Side-chain substitutions in a minibinder against a DUF1905 protein

The target is a DUF1905 domain-containing protein. The site considered here spans several strands and their neighboring loops, with a small helical portion, and it mixes aromatic side chains with charged ones.

Target sequence: MAGTRYEFAAELWRWAARTEQWVFLRLPDDVSAEIADVPRPRAGFGAVKVAATIGGSRWRTSIFPERTGGPYVLPVKKAVRISEGLEVGDVARVGIETLDDAG

The binder is a helical miniprotein of 80 residues.

Starting sequence: SNKNKIPLTDQQIKNILEAKAKAGATFAEMVDALIELAAKHGATSRELIRVLREGLPKYKKYVDDLVAFLEEMLGDDDDQ

The predicted pose of the binder on its target:
């Protein structure tokens, strides 16, 4: 239940050149490694539930491993980007709290 | 235009999911492969979601993660 909280700065970037525009940020390698070191039951792709904070916005979502051994990525939905005045290329101050169902 | 559009099928998606799962693909690798497949067929991400939901009940754990991600990102746009 109670997870660890992390804070970092990360750049918003656009996923590939698709007709749909998806925006992510990447957790720093050290933060990703710390999160990955926590034992968790794996289901599906290994998503980790989090509470995310940027500015005055707080929402629950998941972070996903970008690739095996690589960093997690956080999708930054449009409602948050509009509310915080963020665009692709901007650097955001991000808070992440893991919401593990640790028994 | 849909003249050159080859339908995106559940079998094509199943083949990628199975191959990538055996290879130990991450979520990002899987999403990227599915988006590339949809693009090759001229399909939108909303069409990809439809096929995932309708065609792949046997792969529920993977489909649930993929659909949750795609819906969160697409829900921002409303009617797309």
């Amino acid at each position: 239940m109670a997870g660890t909280r992390y804070e970092f700065a990360a750049e918003l970037w656009r996923w590939a050149a698709r007709t749909e525009q998806w925006v992510f940020l990447r957790l720093p390698d050290d933060v990703s490694a710390e999160i990955a070191d926590v034992p968790r039951p794996r289901a599906g792709f290994g998503a980790v539930k989090v509470a995310a904070t940027i500015g005055g916005s707080r929402w629950r979502t998941s972070i996903f491993p970008e690739r095996t051994g690589g960093p997690y990525v956080l999708p930054v939905k449009k409602a948050v980007r509009i509310s915080e005045g963020l665009e692709v290329g901007d650097v955001a101050r991000v808070g992440i709290e893991t919401l593990d169902d640790a028994g | 235009s849909n003249k050159n559009k080859i339908p995106l099928t559940d079998q094509q998606i199943k083949n990628i999911l199975e191959a990538k799962a055996k290879a130990g693909a991450t979520f990002a690798e899987m999403v990227d492969a599915l988006i590339e497949l949809a693009a090759k067929h001229g399909a939108t991400s909303r069409e990809l979601i439809r096929v995932l939901r309708e065609g792949l009940p046997k792969y529920k754990k993977y489909v649930d993660d993929l659909v949750a991600f795609l819906e969160e990102m697409l829900g921002d746009d409303d009617d797309q």

All structures here are computed rather than measured, so every effect on binding is a prediction. Each step tests a substitution against the parent sequence, meaning the best design up to that point. Substitutions are always in the binder, and residues of the target are identified as such.

1. What happens when E72S puts a small, neutral side chain in helix 4? The substitution is predicted to be harmless, but it brings no gain and the parent sequence stays. Serine gives up both the reach and the negative charge of glutamate. Neither version is placed reliably on the target, so the result cannot be traced to particular contacts.

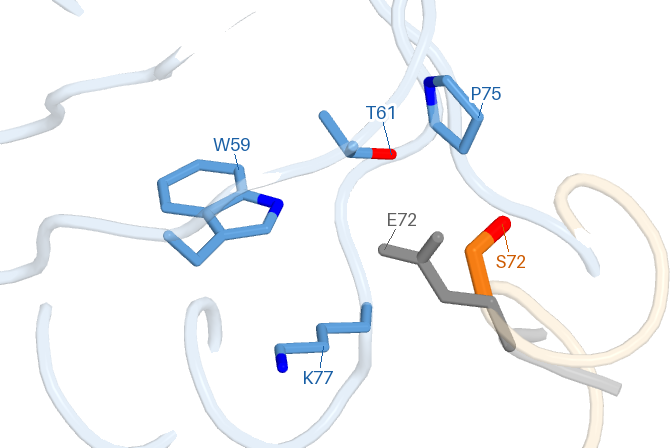
E72S is shown near target W59, T61, P75 and K77, with the old side chain in gray, the new one in orange and target residues in blue. These views use one predicted model apiece and draw its polar contacts as dashes; a bond that most other predictions lack is treated as absent in the text.

2. Does reversing a charge in helix 4 with D77K make a difference? By the score, the variant is about level with the parent sequence, and it is not kept. A short acid becomes a long, flexible base, yet the binder's position on the target is uncertain with either one.

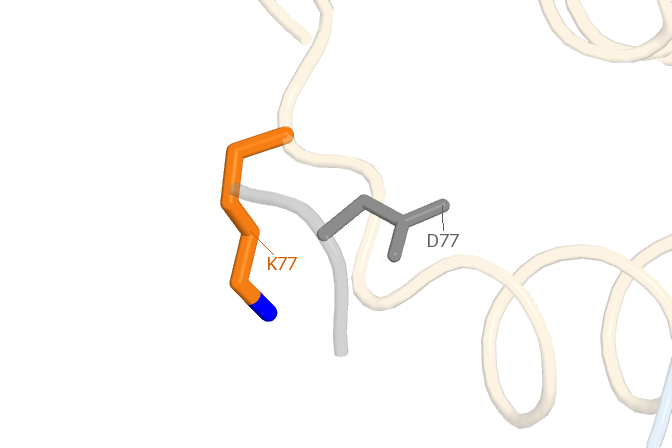
D77K is shown with the old binder laid onto the new pose and no target residue near enough to draw.

3. How does A28S, in helix 2, fare? It is predicted to be tolerated, without displacing the parent sequence. Serine adds a hydroxyl that can form hydrogen bonds while taking up little extra room. Both modeled complexes are too uncertain to show whether it finds a partner.

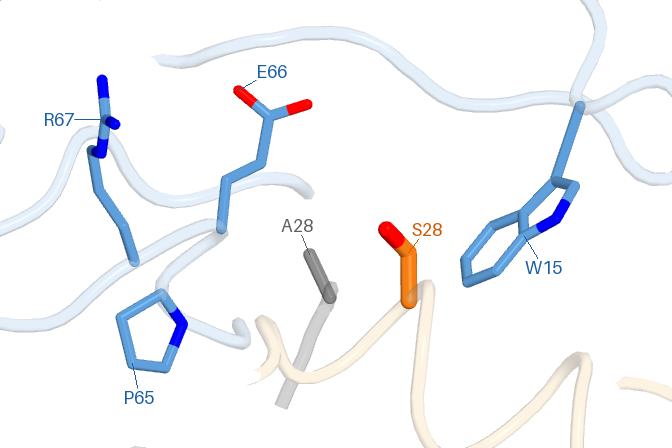
A28S appears with target W15, P65, E66 and R67.

4. What follows from shortening an acidic side chain in helix 2 through E36D? The predicted effect is neutral, and E36 stays. Aspartate holds the same charge closer to the backbone and is generally less suited to a helix. No dependable binding arrangement emerges before or after, so there are no contacts to compare.

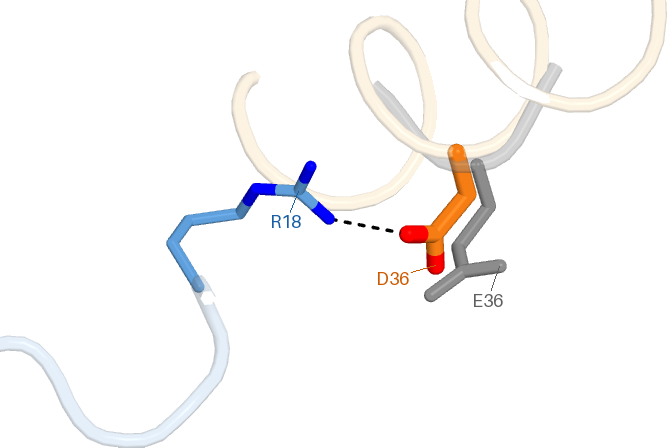
E36D is drawn beside target R18, with the old binder superimposed on the new pose.

5. What does F69Y do by adding a hydroxyl to a ring in helix 4? It gives a poorer predicted binder, so F69 is retained. A tyrosine hydroxyl can be costly to bury without a hydrogen-bond partner. That is only a possible reason here, since neither design has a trustworthy placement on the target.

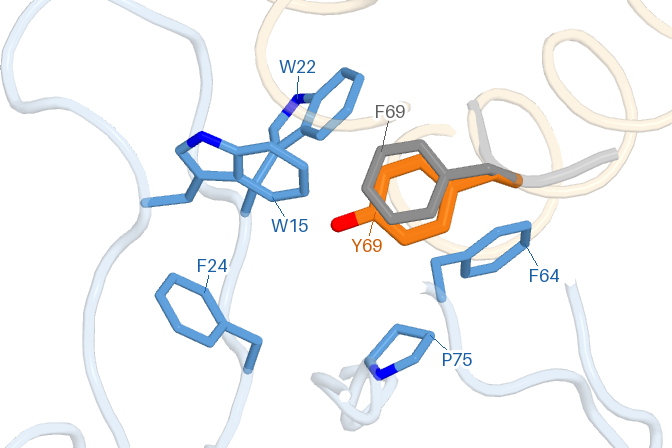
F69Y is shown among target W15, W22, F24, F64 and P75.

6. How does the design respond to D76T in helix 4? The change is predicted to be tolerated, and the parent sequence stands. Threonine replaces a carboxylate with a neutral, branched side chain. With the interface unresolved in both models, the tie says little about what this position would need in a well-seated binder.

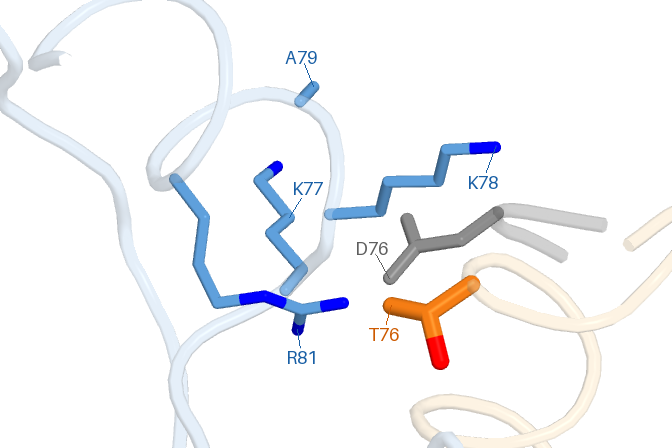
D76T appears alongside target K77, K78, A79 and R81.

7. What if binder position 72 keeps its charge but loses length, as in E72D? The variant scores about the same as the parent sequence and is set aside. Glutamate, serine and aspartate all leave the docking uncertain, so none of them stands out in this background.

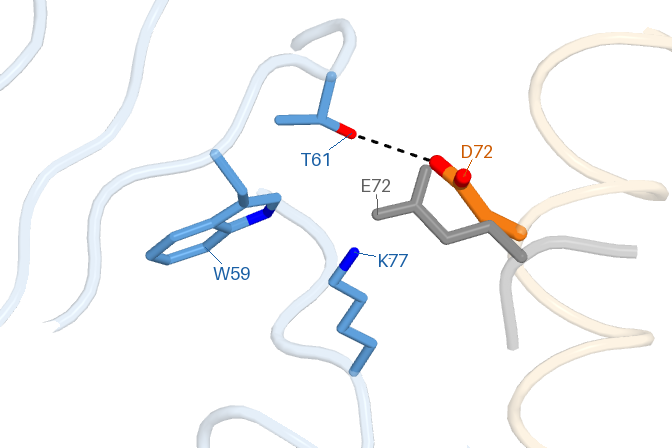
E72D is drawn with target W59, T61 and K77.

8. Does lengthening an acid in helix 4 with D76E matter? It is predicted to be harmless, with no advantage that would carry it forward. Glutamate can reach farther toward a positive partner than aspartate can, but the binder has no well-defined position on the target with either residue.

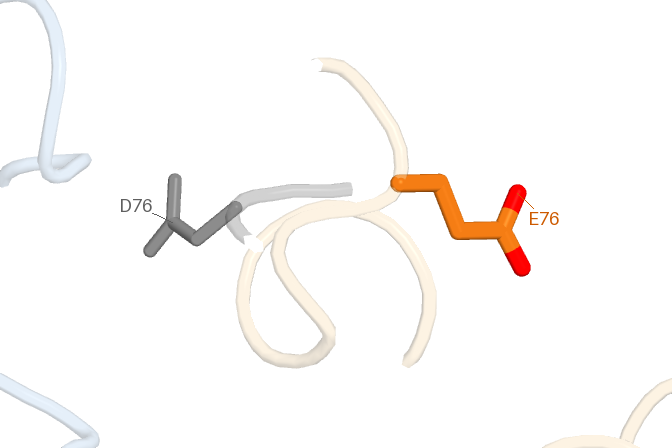
D76E is shown with the old binder overlaid on the new pose, and no target residue lies close enough to appear.

9. What is the effect of F27D, which trades an aromatic ring in helix 2 for an acid? The variant is inferior by the score and is dropped. Losing a large hydrophobic side chain might weaken either the binder's own packing or a potential binding surface. Both complexes are too uncertain to separate these explanations.

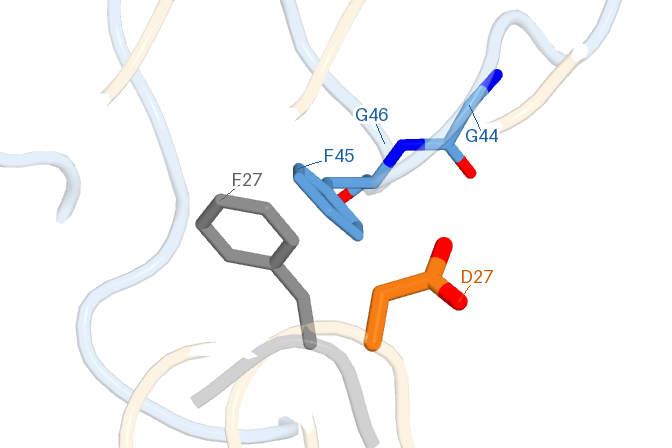
F27D appears near target G44, F45 and G46, with the old binder laid onto the new pose.

10. What comes of placing a long, basic side chain in helix 2 with A38K? The result is a far better predicted binder, which becomes the parent sequence. With alanine the binder has no reliable placement, whereas now it takes up a defined position with K38 lying against target W22. Lysine's hydrocarbon stem can cover part of an indole ring, and its positive end can interact favorably with an aromatic face. A plausible inference is that this added reach helps seat the whole binder.

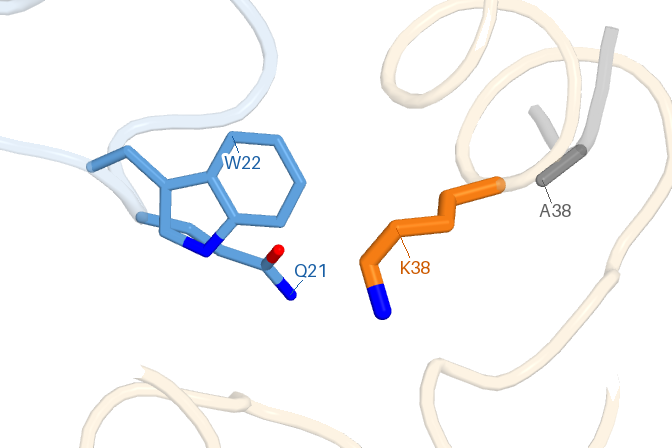
A38K is drawn with target Q21 and W22, with the old binder superimposed on the new pose.

11. How does the new parent sequence take F27Y in helix 2? The substitution is predicted to be severely damaging and is rejected. Binder F27 nestles among target F24, F45, F64 and V73, while tyrosine keeps only F45 and F64 from that group. The backbone hydrogen bond between binder A28 and target E66 also disappears. The hydroxyl probably fits this hydrophobic pocket badly and shifts the adjacent backbone.

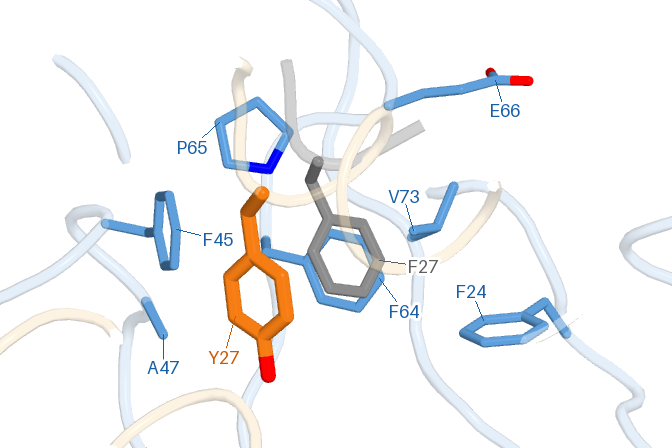
F27Y is shown among target F24, F45, A47, F64, P65, E66 and V73.

12. What happens when M30F brings another aromatic ring to helix 2? It is predicted to be tolerated, and M30 remains. Methionine and phenylalanine both rest against target F45, suggesting that either hydrophobic shape can serve. Binder D65 loses its hydrogen bond to the backbone of target F45, though without an evident net penalty.

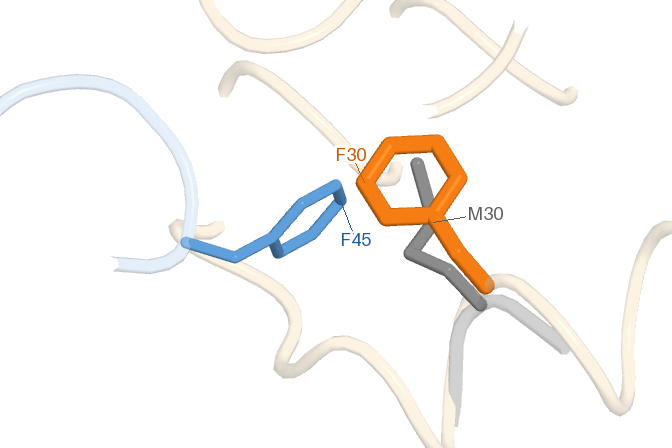
M30F appears next to target F45.

13. Does the smaller ring introduced by Y62H, in helix 4, alter the prediction? The two designs are roughly tied by the score, so Y62 is kept. Histidine preserves tyrosine's contacts with target G44 and F45. Elsewhere, binder I35 gains contact with target R18 and binder D65 with target A47, while binder F27 loses target F24 and V73. These gains and losses may offset one another.

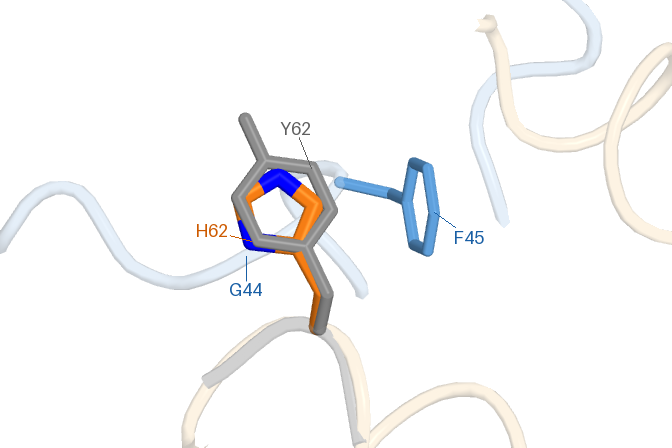
Y62H is drawn beside target G44 and F45.

14. What does T26Q do in the loop just before helix 2? It yields a far poorer predicted binder and is discarded. Threonine sits against target R67, whereas glutamine only grazes target R67 and T68. Contacts also vanish between binder F27 and target F24, binder F69 and target P75, and binder M73 and target K77. Threonine often caps the start of a helix, so its removal may disturb the local backbone and with it the binder's seating, although the contacts do not establish such a cap.

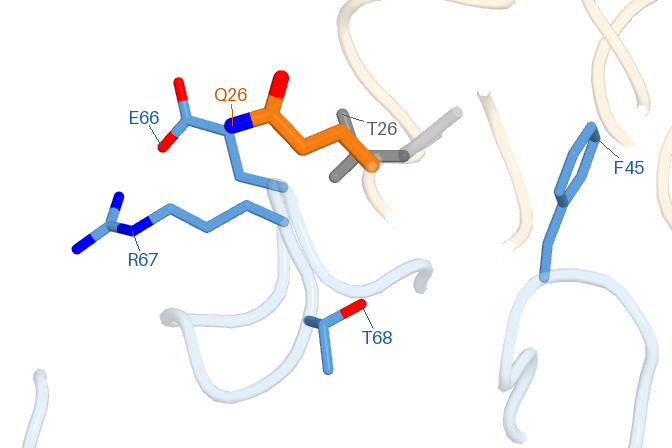
T26Q is shown with target F45, E66, R67 and T68.

15. How does F27L, hydrophobic but not aromatic, compare in helix 2? It is far inferior by the score, and F27 stays. Leucine still meets target F45 and F64 but misses target F24 and V73. Binder A28 loses both its packing and its backbone hydrogen bond with target E66, and binder F69 parts from target P75. Since tyrosine loses the same pocket contacts, the likely requirement is phenylalanine's particular combination of size, flatness and nonpolar character.

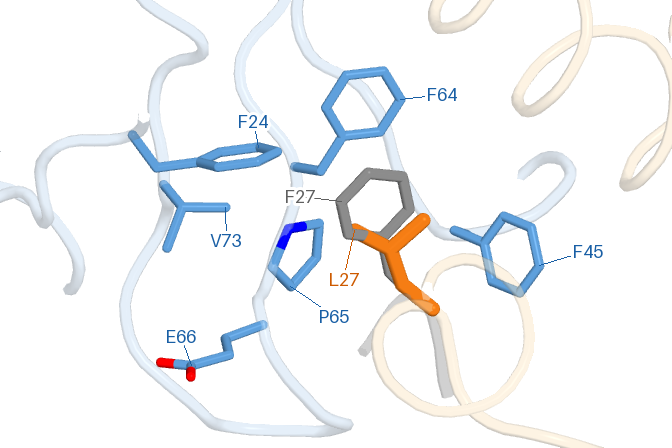
F27L appears among target F24, F45, F64, P65, E66 and V73.

16. What results from M73L, which puts a branched side chain in helix 4? The exchange is predicted to be harmless, but the parent sequence keeps methionine. Both residues touch target W22, P75 and K77, so leucine seems to supply an adequate nonpolar surface. Binder F27 loses target F24 and binder F69 loses target P75, which shows that these losses need not bring a poorer outcome.

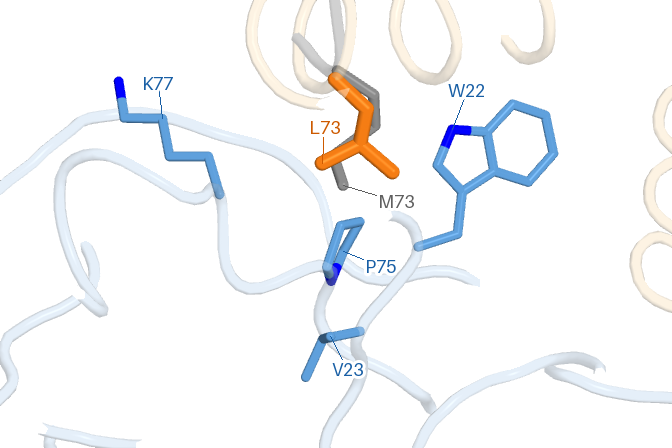
M73L is drawn with target W22, V23, P75 and K77.

17. What does the added bulk of A28V do in helix 2? It is predicted to be harmful, and A28 is retained. Valine lies against target W15 and E66 as alanine does, and binder F27 even gains contact with target W15. However, the backbone-to-backbone hydrogen bond with target E66 is gone. The branched side chain may hold the two main chains apart, at a cost that the extra packing does not repay.

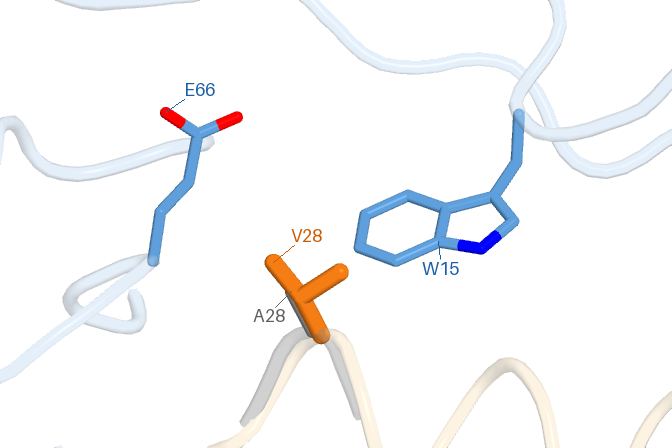
A28V is shown beside target W15 and E66.

18. How does K61N, a move to a shorter, neutral residue in helix 4, turn out? Predicted binding is essentially unchanged, and the substitution is not adopted. Lysine and asparagine both lean on target A43. That small nonpolar partner offers no charge to pair with, which may explain why lysine's charge is dispensable.

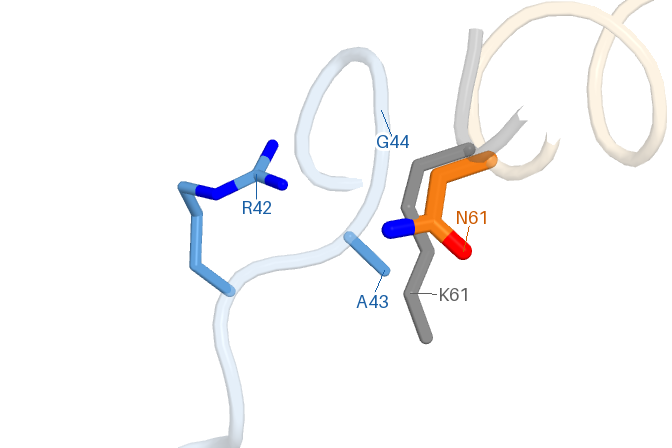
K61N appears with target R42, A43 and G44.

19. What happens when K61G removes that side chain altogether? The substitution is predicted to be advantageous and joins the parent sequence. Where lysine rests against target A43, glycine only brushes target A43 and G44, so added contact does not explain the gain. One possibility is that the absence of a side chain lets helix 4 sit more comfortably beside this target loop than either lysine or asparagine allows.

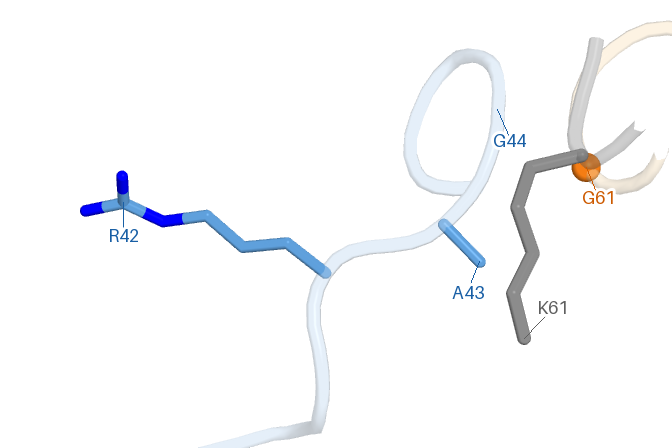
K61G is drawn near target R42, A43 and G44.

The best design of the series carries A38K+K61G. It is a far better predicted binder than the starting design, and its interface is modeled with confidence.

Final sequence: SNKNKIPLTDQQIKNILEAKAKAGATFAEMVDALIELKAKHGATSRELIRVLREGLPKYKGYVDDLVAFLEEMLGDDDDQ

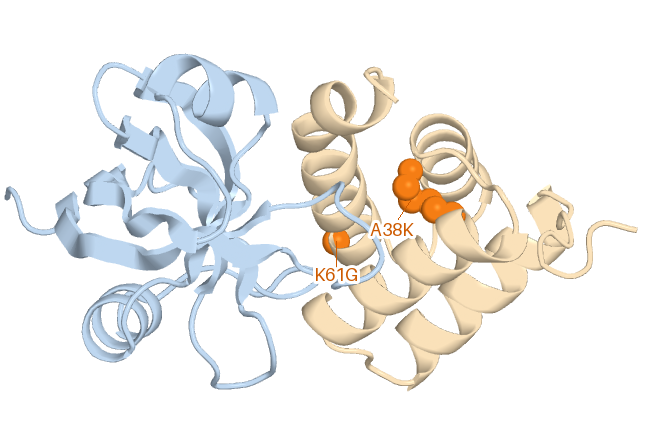
The whole final complex shows the target in pale blue and the binder in pale orange, with orange spheres marking A38K+K61G.

The predictions favor a binder that covers the target's aromatic residues with a largely hydrophobic face built from helices 2 and 4. The clearest preferences lie in and just before helix 2. Binder position 38 does far better with lysine, which reaches target W22, than with alanine. Position 27 favors phenylalanine in the pocket formed by target F24, F45, F64 and V73. On either side of it, the binder does well with threonine at 26, against target R67, and a small residue at 28 that permits the backbone hydrogen bond to target E66.

In the final model, binder V31, L34, I35 and L70 also surround target W22, binder L66 meets target F45, and binder F69 spans target W22, F24, F64 and P75. Polar contacts border this core. Binder D32 hydrogen-bonds to target W15, binder D65 to the backbone of target F45, and binder E72 to target W59 and T61, while binder D76 and D79 form salt bridges with target R81 and K78, respectively. The individual worth of these contacts is uncertain, because the positions are either untested or varied only before the binder has a reliable placement.

There is some latitude elsewhere in the binder: methionine or phenylalanine at 30, tyrosine or histidine at 62, and methionine or leucine at 73. At 61, glycine is favored over lysine and asparagine. The predictions argue against tyrosine, leucine or aspartate at 27, glutamine at 26, valine at 28 and, on less certain structural grounds, tyrosine at 69.